The target is the nucleotide exchange factor GrpE from the Parcubacteria group.

Target sequence: MIMIKEIGGIIAESDEEKPISPEELICQLETQIAEQNAIIENLRRKNKEDELQRESATAMSLVSAGERRKTLSSVNRRTETALDQTRRKITEYSGEFFKTLRDLGVAEGRLYQIEERRAAMALAILDAYQVHVKSTAPLHRALMDSLKFIIKSSGLSIINPQYNSKFDYELHSCNRNNDDPGKDFNGVKIDRCLHCGIKESNELDEEPVIFKKAEVVLQEE

Starting minibinder: MSEKEKIEKKILESVLSKIKEVLSMLENIDKETSDGEDKELVRQFIKIYKIHIEILEILIKSY

A model of the two together, with the target as the first chain:
């Protein structure tokens, strides 16, 4: 029997004497519940403090990585200026490239000639995006902004399903089961995205091309 | 070749010249960037722009 003897509780009588009334027992139980709740709150507070300490240590590590990144990148003043000039031309000229493809209405007979190269471009864009998603400290803001512009202006969309979104065989793949082809995972909730996918934006009149499905882990049922 | 097609081809050739300019700028940045994440990202942009050029060259040839 655990009598809460001095720590946050009401001091109970010795364990030998008279029976505890129902009212006294209820009071003791309420006291124990309050003490357990306080312990839980302190543990939650301690977890929060530990999380903040890990975030602070991560921030200090990111500062150190930022200093190493500056050194490793060798991005000096001249290179930073060249990057800014290049970013502006990327925005202007890639926009002009995609506008030109749209405006010329590159005839349906010509579009099939570039289908493999369009797919290769979508995959190359996805590869660059994956570096950004996995990086804790993006190294070139100018190039990162340019990559987002290229994705938008090229009529592409990243497939990056969030936690709790629904699995869709058209957009997603998972490793869960090559052994049960009859099992229906459609609509099962996604736990996390392992690798983003990429597709055409839904703004076209036709069904968008899926260049690569997102690889996901499903939640346990 | 029609007058419309001549104009279209010239537009594509102008865009090709501009894309080649960006590629040249990226290649210069790559030469001056130390190995690491910065250089990897620059090289990925170089790959993307080489594909832009391939697309433009295929389309221009189709005229």

Every structure and outcome here is a computed prediction, and none comes from an experiment.

Problem: What follows from changing isoleucine 29 to leucine in the binder's first helix?

Solution: Predicted binding is improved, and this mutant becomes the best design so far. Leucine stays against the target's Ala82 and Leu83 but gives up Thr86. The contacts do not explain the gain, though leucine generally suits a helix better.

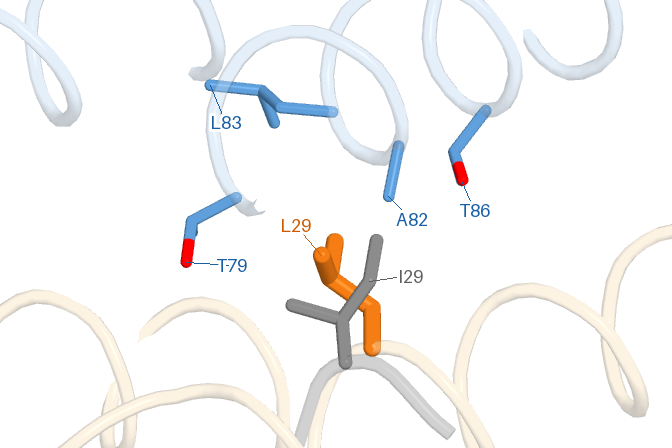
Isoleucine 29 to leucine near target Ala82, Leu83 and Thr86, with the old side chain gray, the new one orange and target residues blue. These views use one predicted model apiece and draw its polar contacts as dashes; the text goes by what most predictions agree on, which may be fewer bonds.

Problem: How does the binder respond to changing glutamate 21 to aspartate in the same helix?

Solution: Predicted binding is essentially unchanged, so Glu21 stays. Glutamate only grazes the target's Lys89 and Tyr93, and the shorter aspartate makes no lasting contact, suggesting there is little to lose.

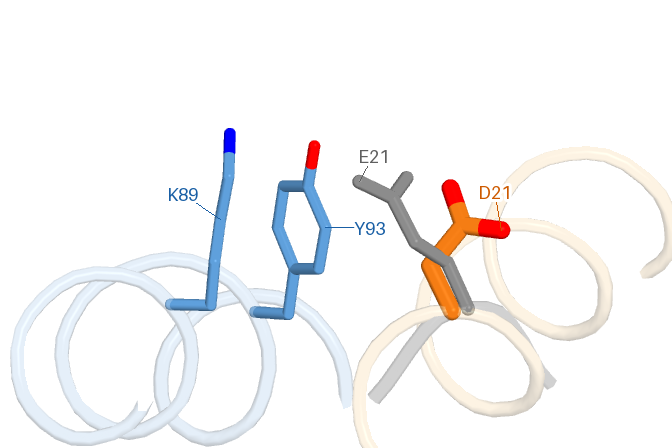
Glutamate 21 to aspartate beside target Lys89 and Tyr93.

Problem: What about lysine 18 to alanine, one turn away?

Solution: This mutant is predicted to bind far worse and is dropped. Lysine lies against the target's Tyr93 and forms a salt bridge with Glu96, while alanine reaches neither. The binder shifts, and its Val15 loses hold of target Glu96, Phe97 and Thr100, so the lysine probably anchors this helix.

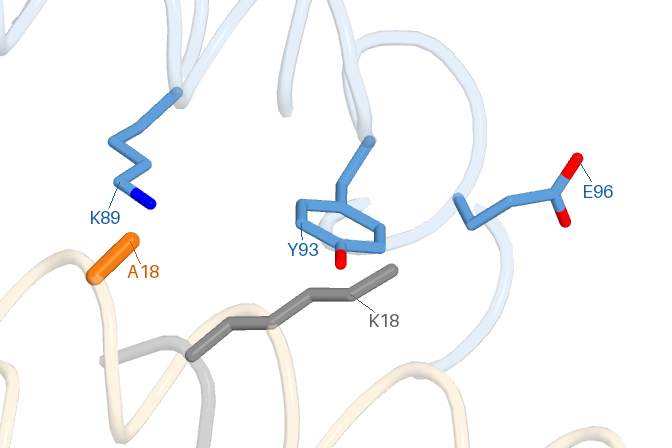
Lysine 18 to alanine near target Tyr93 and Glu96.

Problem: In the binder's second helix, what does glutamine 44 to tryptophan do?

Solution: Predicted binding is reduced, and Gln44 remains. Glutamine hydrogen-bonds to the target's Asp127 and His132. Tryptophan rests against Ala124, Asp127 and Ala128 but makes neither bond, and its bulk seems a poor substitute for polar pairing.

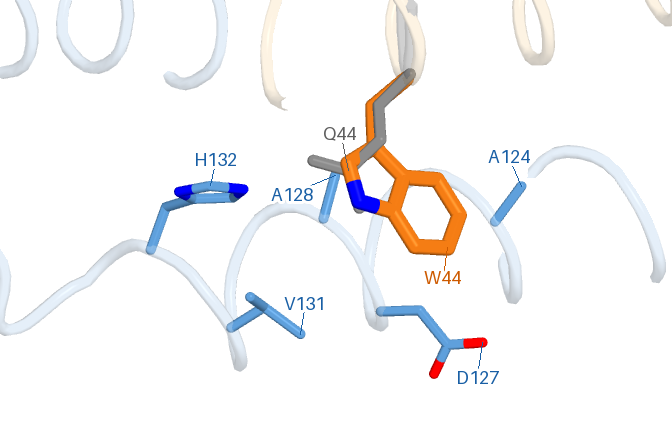
Glutamine 44 to tryptophan near target Asp127, Ala128 and His132.

Problem: Further along that helix, how does histidine 52 to methionine fare?

Solution: The mutant is predicted to bind better and is carried forward. Methionine keeps histidine's contacts with the target's Phe97 and Met121 and adds Phe98. A flexible, nonpolar chain probably fits this greasy pocket better than a polar ring.

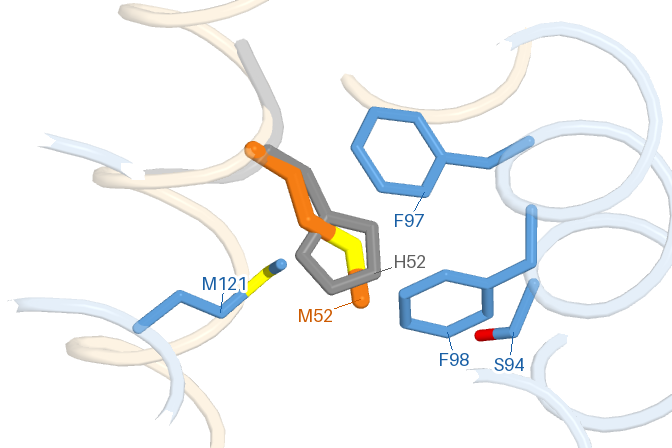
Histidine 52 to methionine among target Phe97, Phe98 and Met121.

Problem: With Leu29 and Met52 in the binder, what comes of leucine 56 to histidine?

Solution: Predicted binding is reduced, so the change is discarded. Both residues touch the target's Phe97, but binder Met52 now loses target Met121, and binder Phe45 loses target Ile150. A polar ring may unsettle the hydrophobic packing.

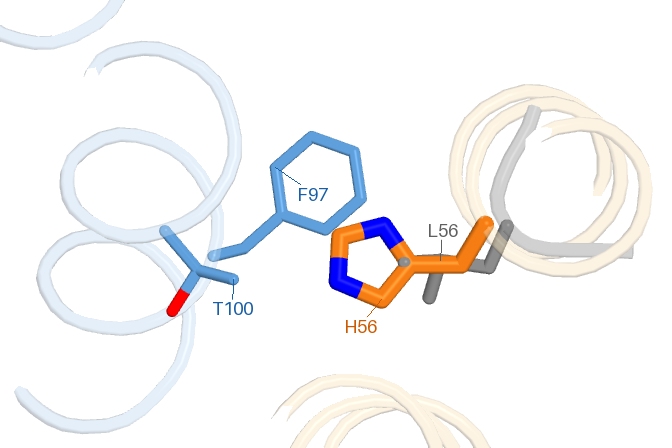
Leucine 56 to histidine beside target Phe97.

Problem: What happens on changing aspartate 38 to serine, early in the second helix?

Solution: Predicted binding stays about level, and Asp38 is retained. Serine gives up a hydrogen bond to the target's His140 and touches Leu139 instead. That bond appears dispensable.

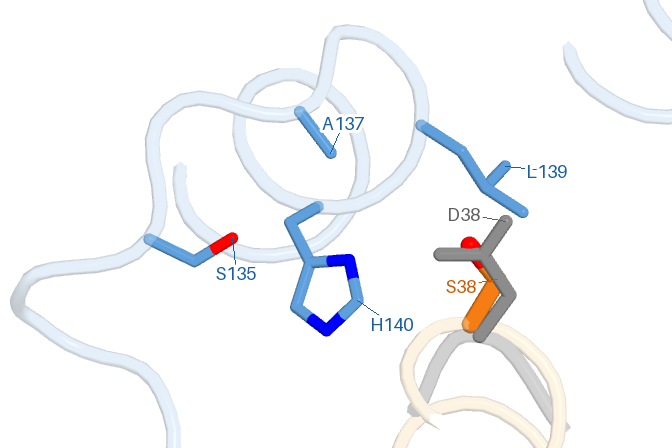
Aspartate 38 to serine near target Leu139 and His140.

Problem: And leucine 41 to phenylalanine, a turn later?

Solution: Predicted binding is improved, making this the best design so far. Leucine meets only the target's His140 and Leu143, whereas phenylalanine also reaches His132, Met144 and Leu147. The larger ring apparently fills space that leucine leaves empty.

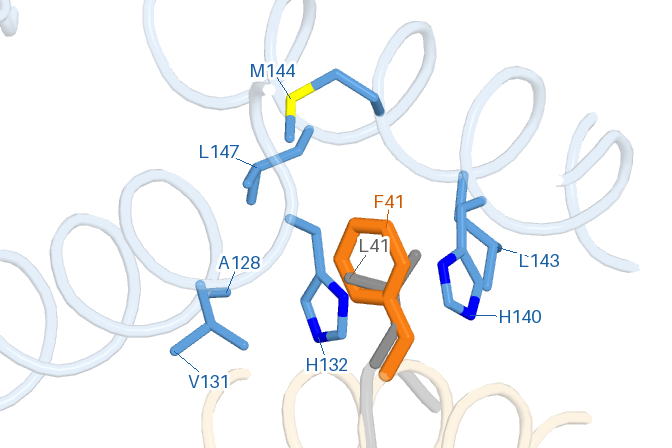
Leucine 41 to phenylalanine among target His132, His140, Leu143, Met144 and Leu147.

Problem: The binder now carries Leu29, Phe41 and Met52. How does methionine 52 to tyrosine compare?

Solution: It is predicted to bind worse, and methionine stays. Tyrosine keeps the target's Phe97, Phe98 and Met121 and even hydrogen-bonds to Ser94. However, binder Ile19, Leu29 and Ile51 lose contact with target Phe97, Ala82 and Arg117, respectively. The rigid ring may fit this pocket only at the expense of packing elsewhere.

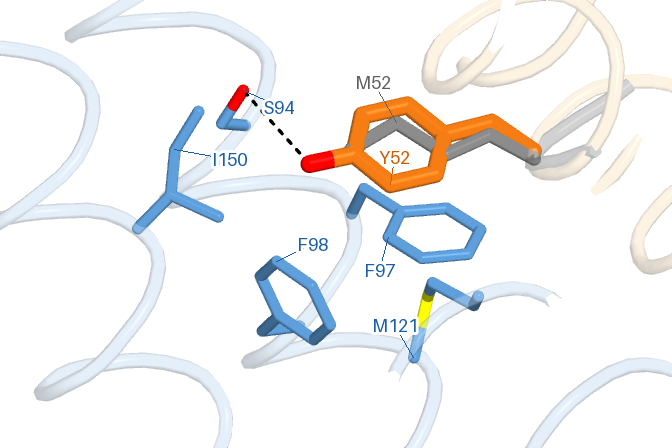
Methionine 52 to tyrosine near target Ser94, Phe97, Phe98 and Met121.

Problem: Back in the first helix, what is the effect of methionine 25 to tyrosine?

Solution: Predicted binding hardly moves, and the change is not adopted. Both side chains lie along the target's Gln85, Thr86 and Lys89. Tyrosine adds a hydrogen bond to Thr86 involving the backbone, with no evident benefit.

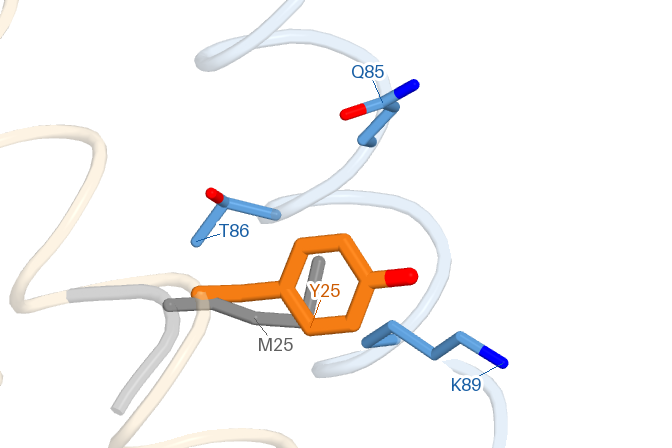
Methionine 25 to tyrosine beside target Gln85, Thr86 and Lys89.

Problem: How does leucine 12 to methionine turn out?

Solution: The mutant is predicted to bind about as well, leaving Leu12 in place. Either residue meets the target's Leu104, as befits two similarly sized nonpolar chains. The salt bridge from binder Glu5 to target Arg110 disappears without apparent cost.

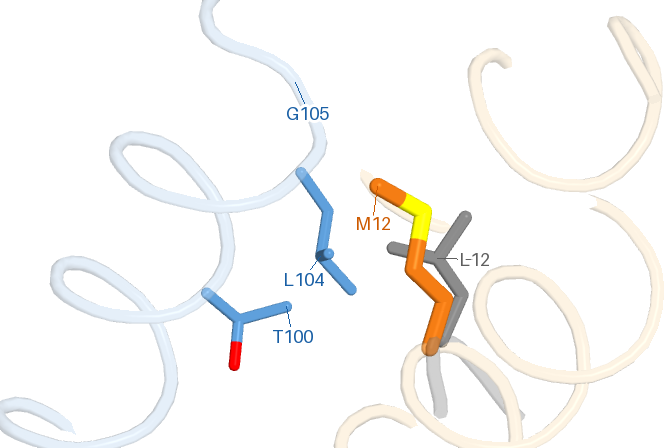
Leucine 12 to methionine near target Leu104.

Problem: Returning to the second helix, what does glutamine 44 to lysine bring?

Solution: Predicted binding is about the same, so glutamine is kept. Lysine trades the two hydrogen bonds for a salt bridge with the target's Asp127 and touches Ala128, Val131 and His132. Taken with the tryptophan mutant, this suggests that the site wants a polar partner for Asp127, charged or neutral.

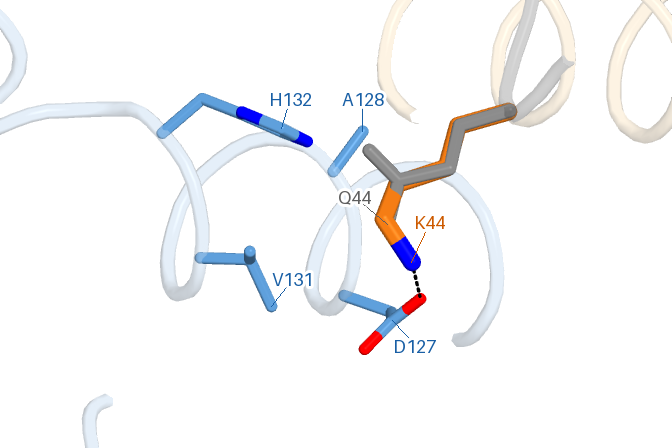
Glutamine 44 to lysine near target Asp127, Ala128, Val131 and His132.

Problem: At the binder's tail, what results from tyrosine 63 to phenylalanine?

Solution: There is no real change in predicted binding, and Tyr63 remains. Both rings lean on the target's Arg110, so the hydroxyl seems unnecessary.

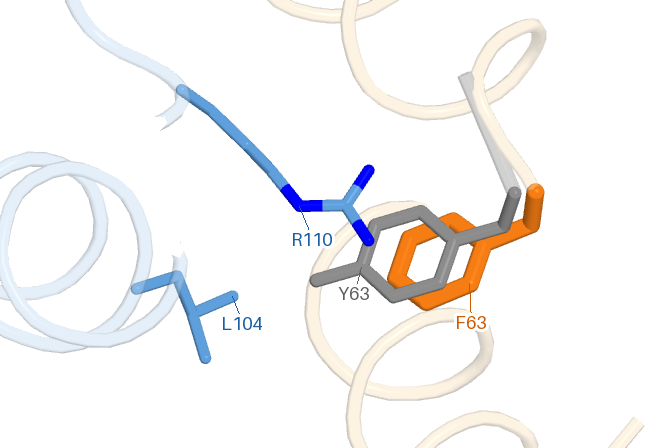
Tyrosine 63 to phenylalanine beside target Arg110.

Problem: What of phenylalanine 45 to tryptophan, midway along the second helix?

Solution: This mutant is predicted to bind worse and is set aside. Both rings contact the target's Ile90, Leu143, Ser146, Leu147 and Ile150, while binder Val15 loses target Glu96. The contacts offer no clear cause, but the pocket may already be full with phenylalanine.

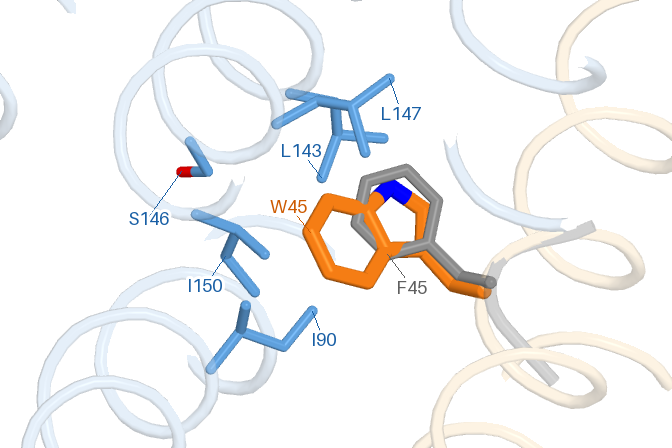
Phenylalanine 45 to tryptophan among target Ile90, Leu143, Ser146, Leu147 and Ile150.

Problem: How does the first helix take valine 15 to tyrosine?

Solution: Predicted binding is roughly unchanged, and valine stays. Valine touches the target's Glu96, Phe97 and Thr100, while tyrosine keeps only Thr100 and hydrogen-bonds to it. Nearby, binder Ile11 replaces Leu12 against target Leu104. Gains and losses may cancel.

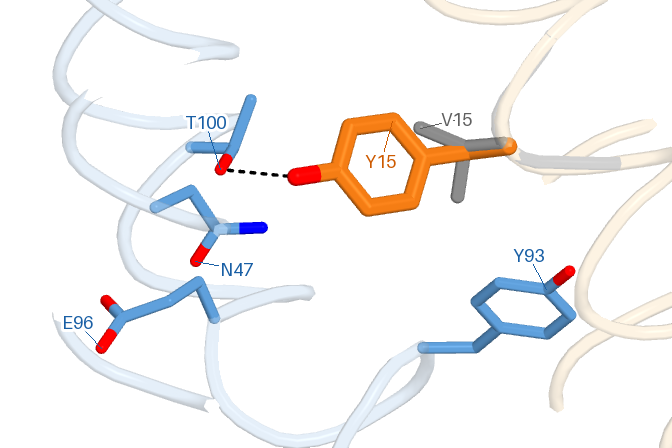
Valine 15 to tyrosine near target Glu96 and Thr100, with the old binder laid onto the new pose.

Problem: What happens with glutamate 37 to asparagine in the second helix?

Solution: Predicted binding holds steady, so the change is not kept. Both versions make a backbone hydrogen bond with the target's His140, which probably explains why the side chain matters little.

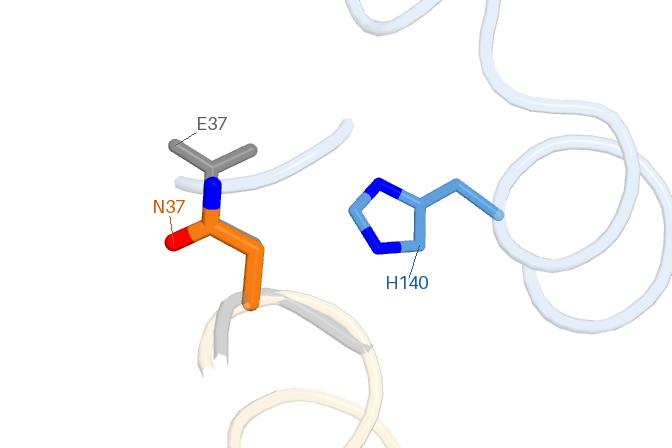
Glutamate 37 to asparagine beside target His140.

Problem: In the first helix, how does leucine 29 to glutamate fare?

Solution: Predicted binding is reduced, and leucine stays. Glutamate still meets the target's Ala82 and Leu83, but these nonpolar residues offer its charge no partner, a likely penalty. Elsewhere, binder Gln44 and Tyr49 lose their hydrogen bonds to target Asp127 and Ser94.

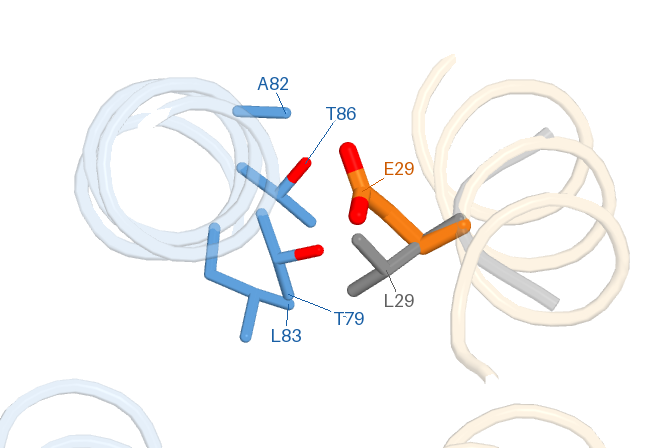
Leucine 29 to glutamate near target Ala82 and Leu83.

The best design overall combines isoleucine 29 to leucine, leucine 41 to phenylalanine and histidine 52 to methionine. It is predicted to bind far better than the starting design, with a confidently modelled interface.

Final sequence: MSEKEKIEKKILESVLSKIKEVLSMLENLDKETSDGEDKEFVRQFIKIYKIMIEILEILIKSY

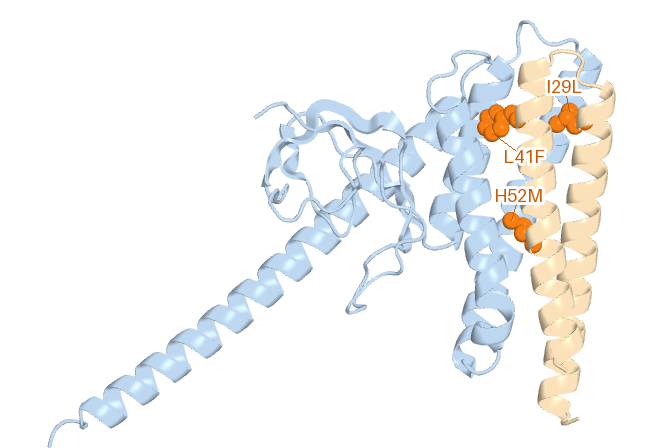
The whole final complex, with the target pale blue, the binder pale orange and the side chains that differ from the start as orange spheres.

Against this target, the predictions favor well-fitted nonpolar side chains on both binder helices. Binder positions 41 and 45 suit phenylalanine, facing the target surface around Leu143 and Leu147. Binder positions 52 and 56 suit methionine and leucine, respectively, against target Phe97, and position 29 suits leucine against target Ala82 and Leu83. Among polar contacts, the predictions favor binder Lys18 paired with target Glu96, and glutamine or lysine at binder position 44 facing target Asp127.

Binder positions 12, 15, 21, 25, 37, 38 and 63 tolerate the changes tried. The predictions argue against trimming Lys18 to alanine, placing tryptophan at 44 or 45, and putting glutamate at 29, histidine at 56, or histidine or tyrosine at 52. An added hydrogen bond or a bigger ring does not by itself improve predicted binding.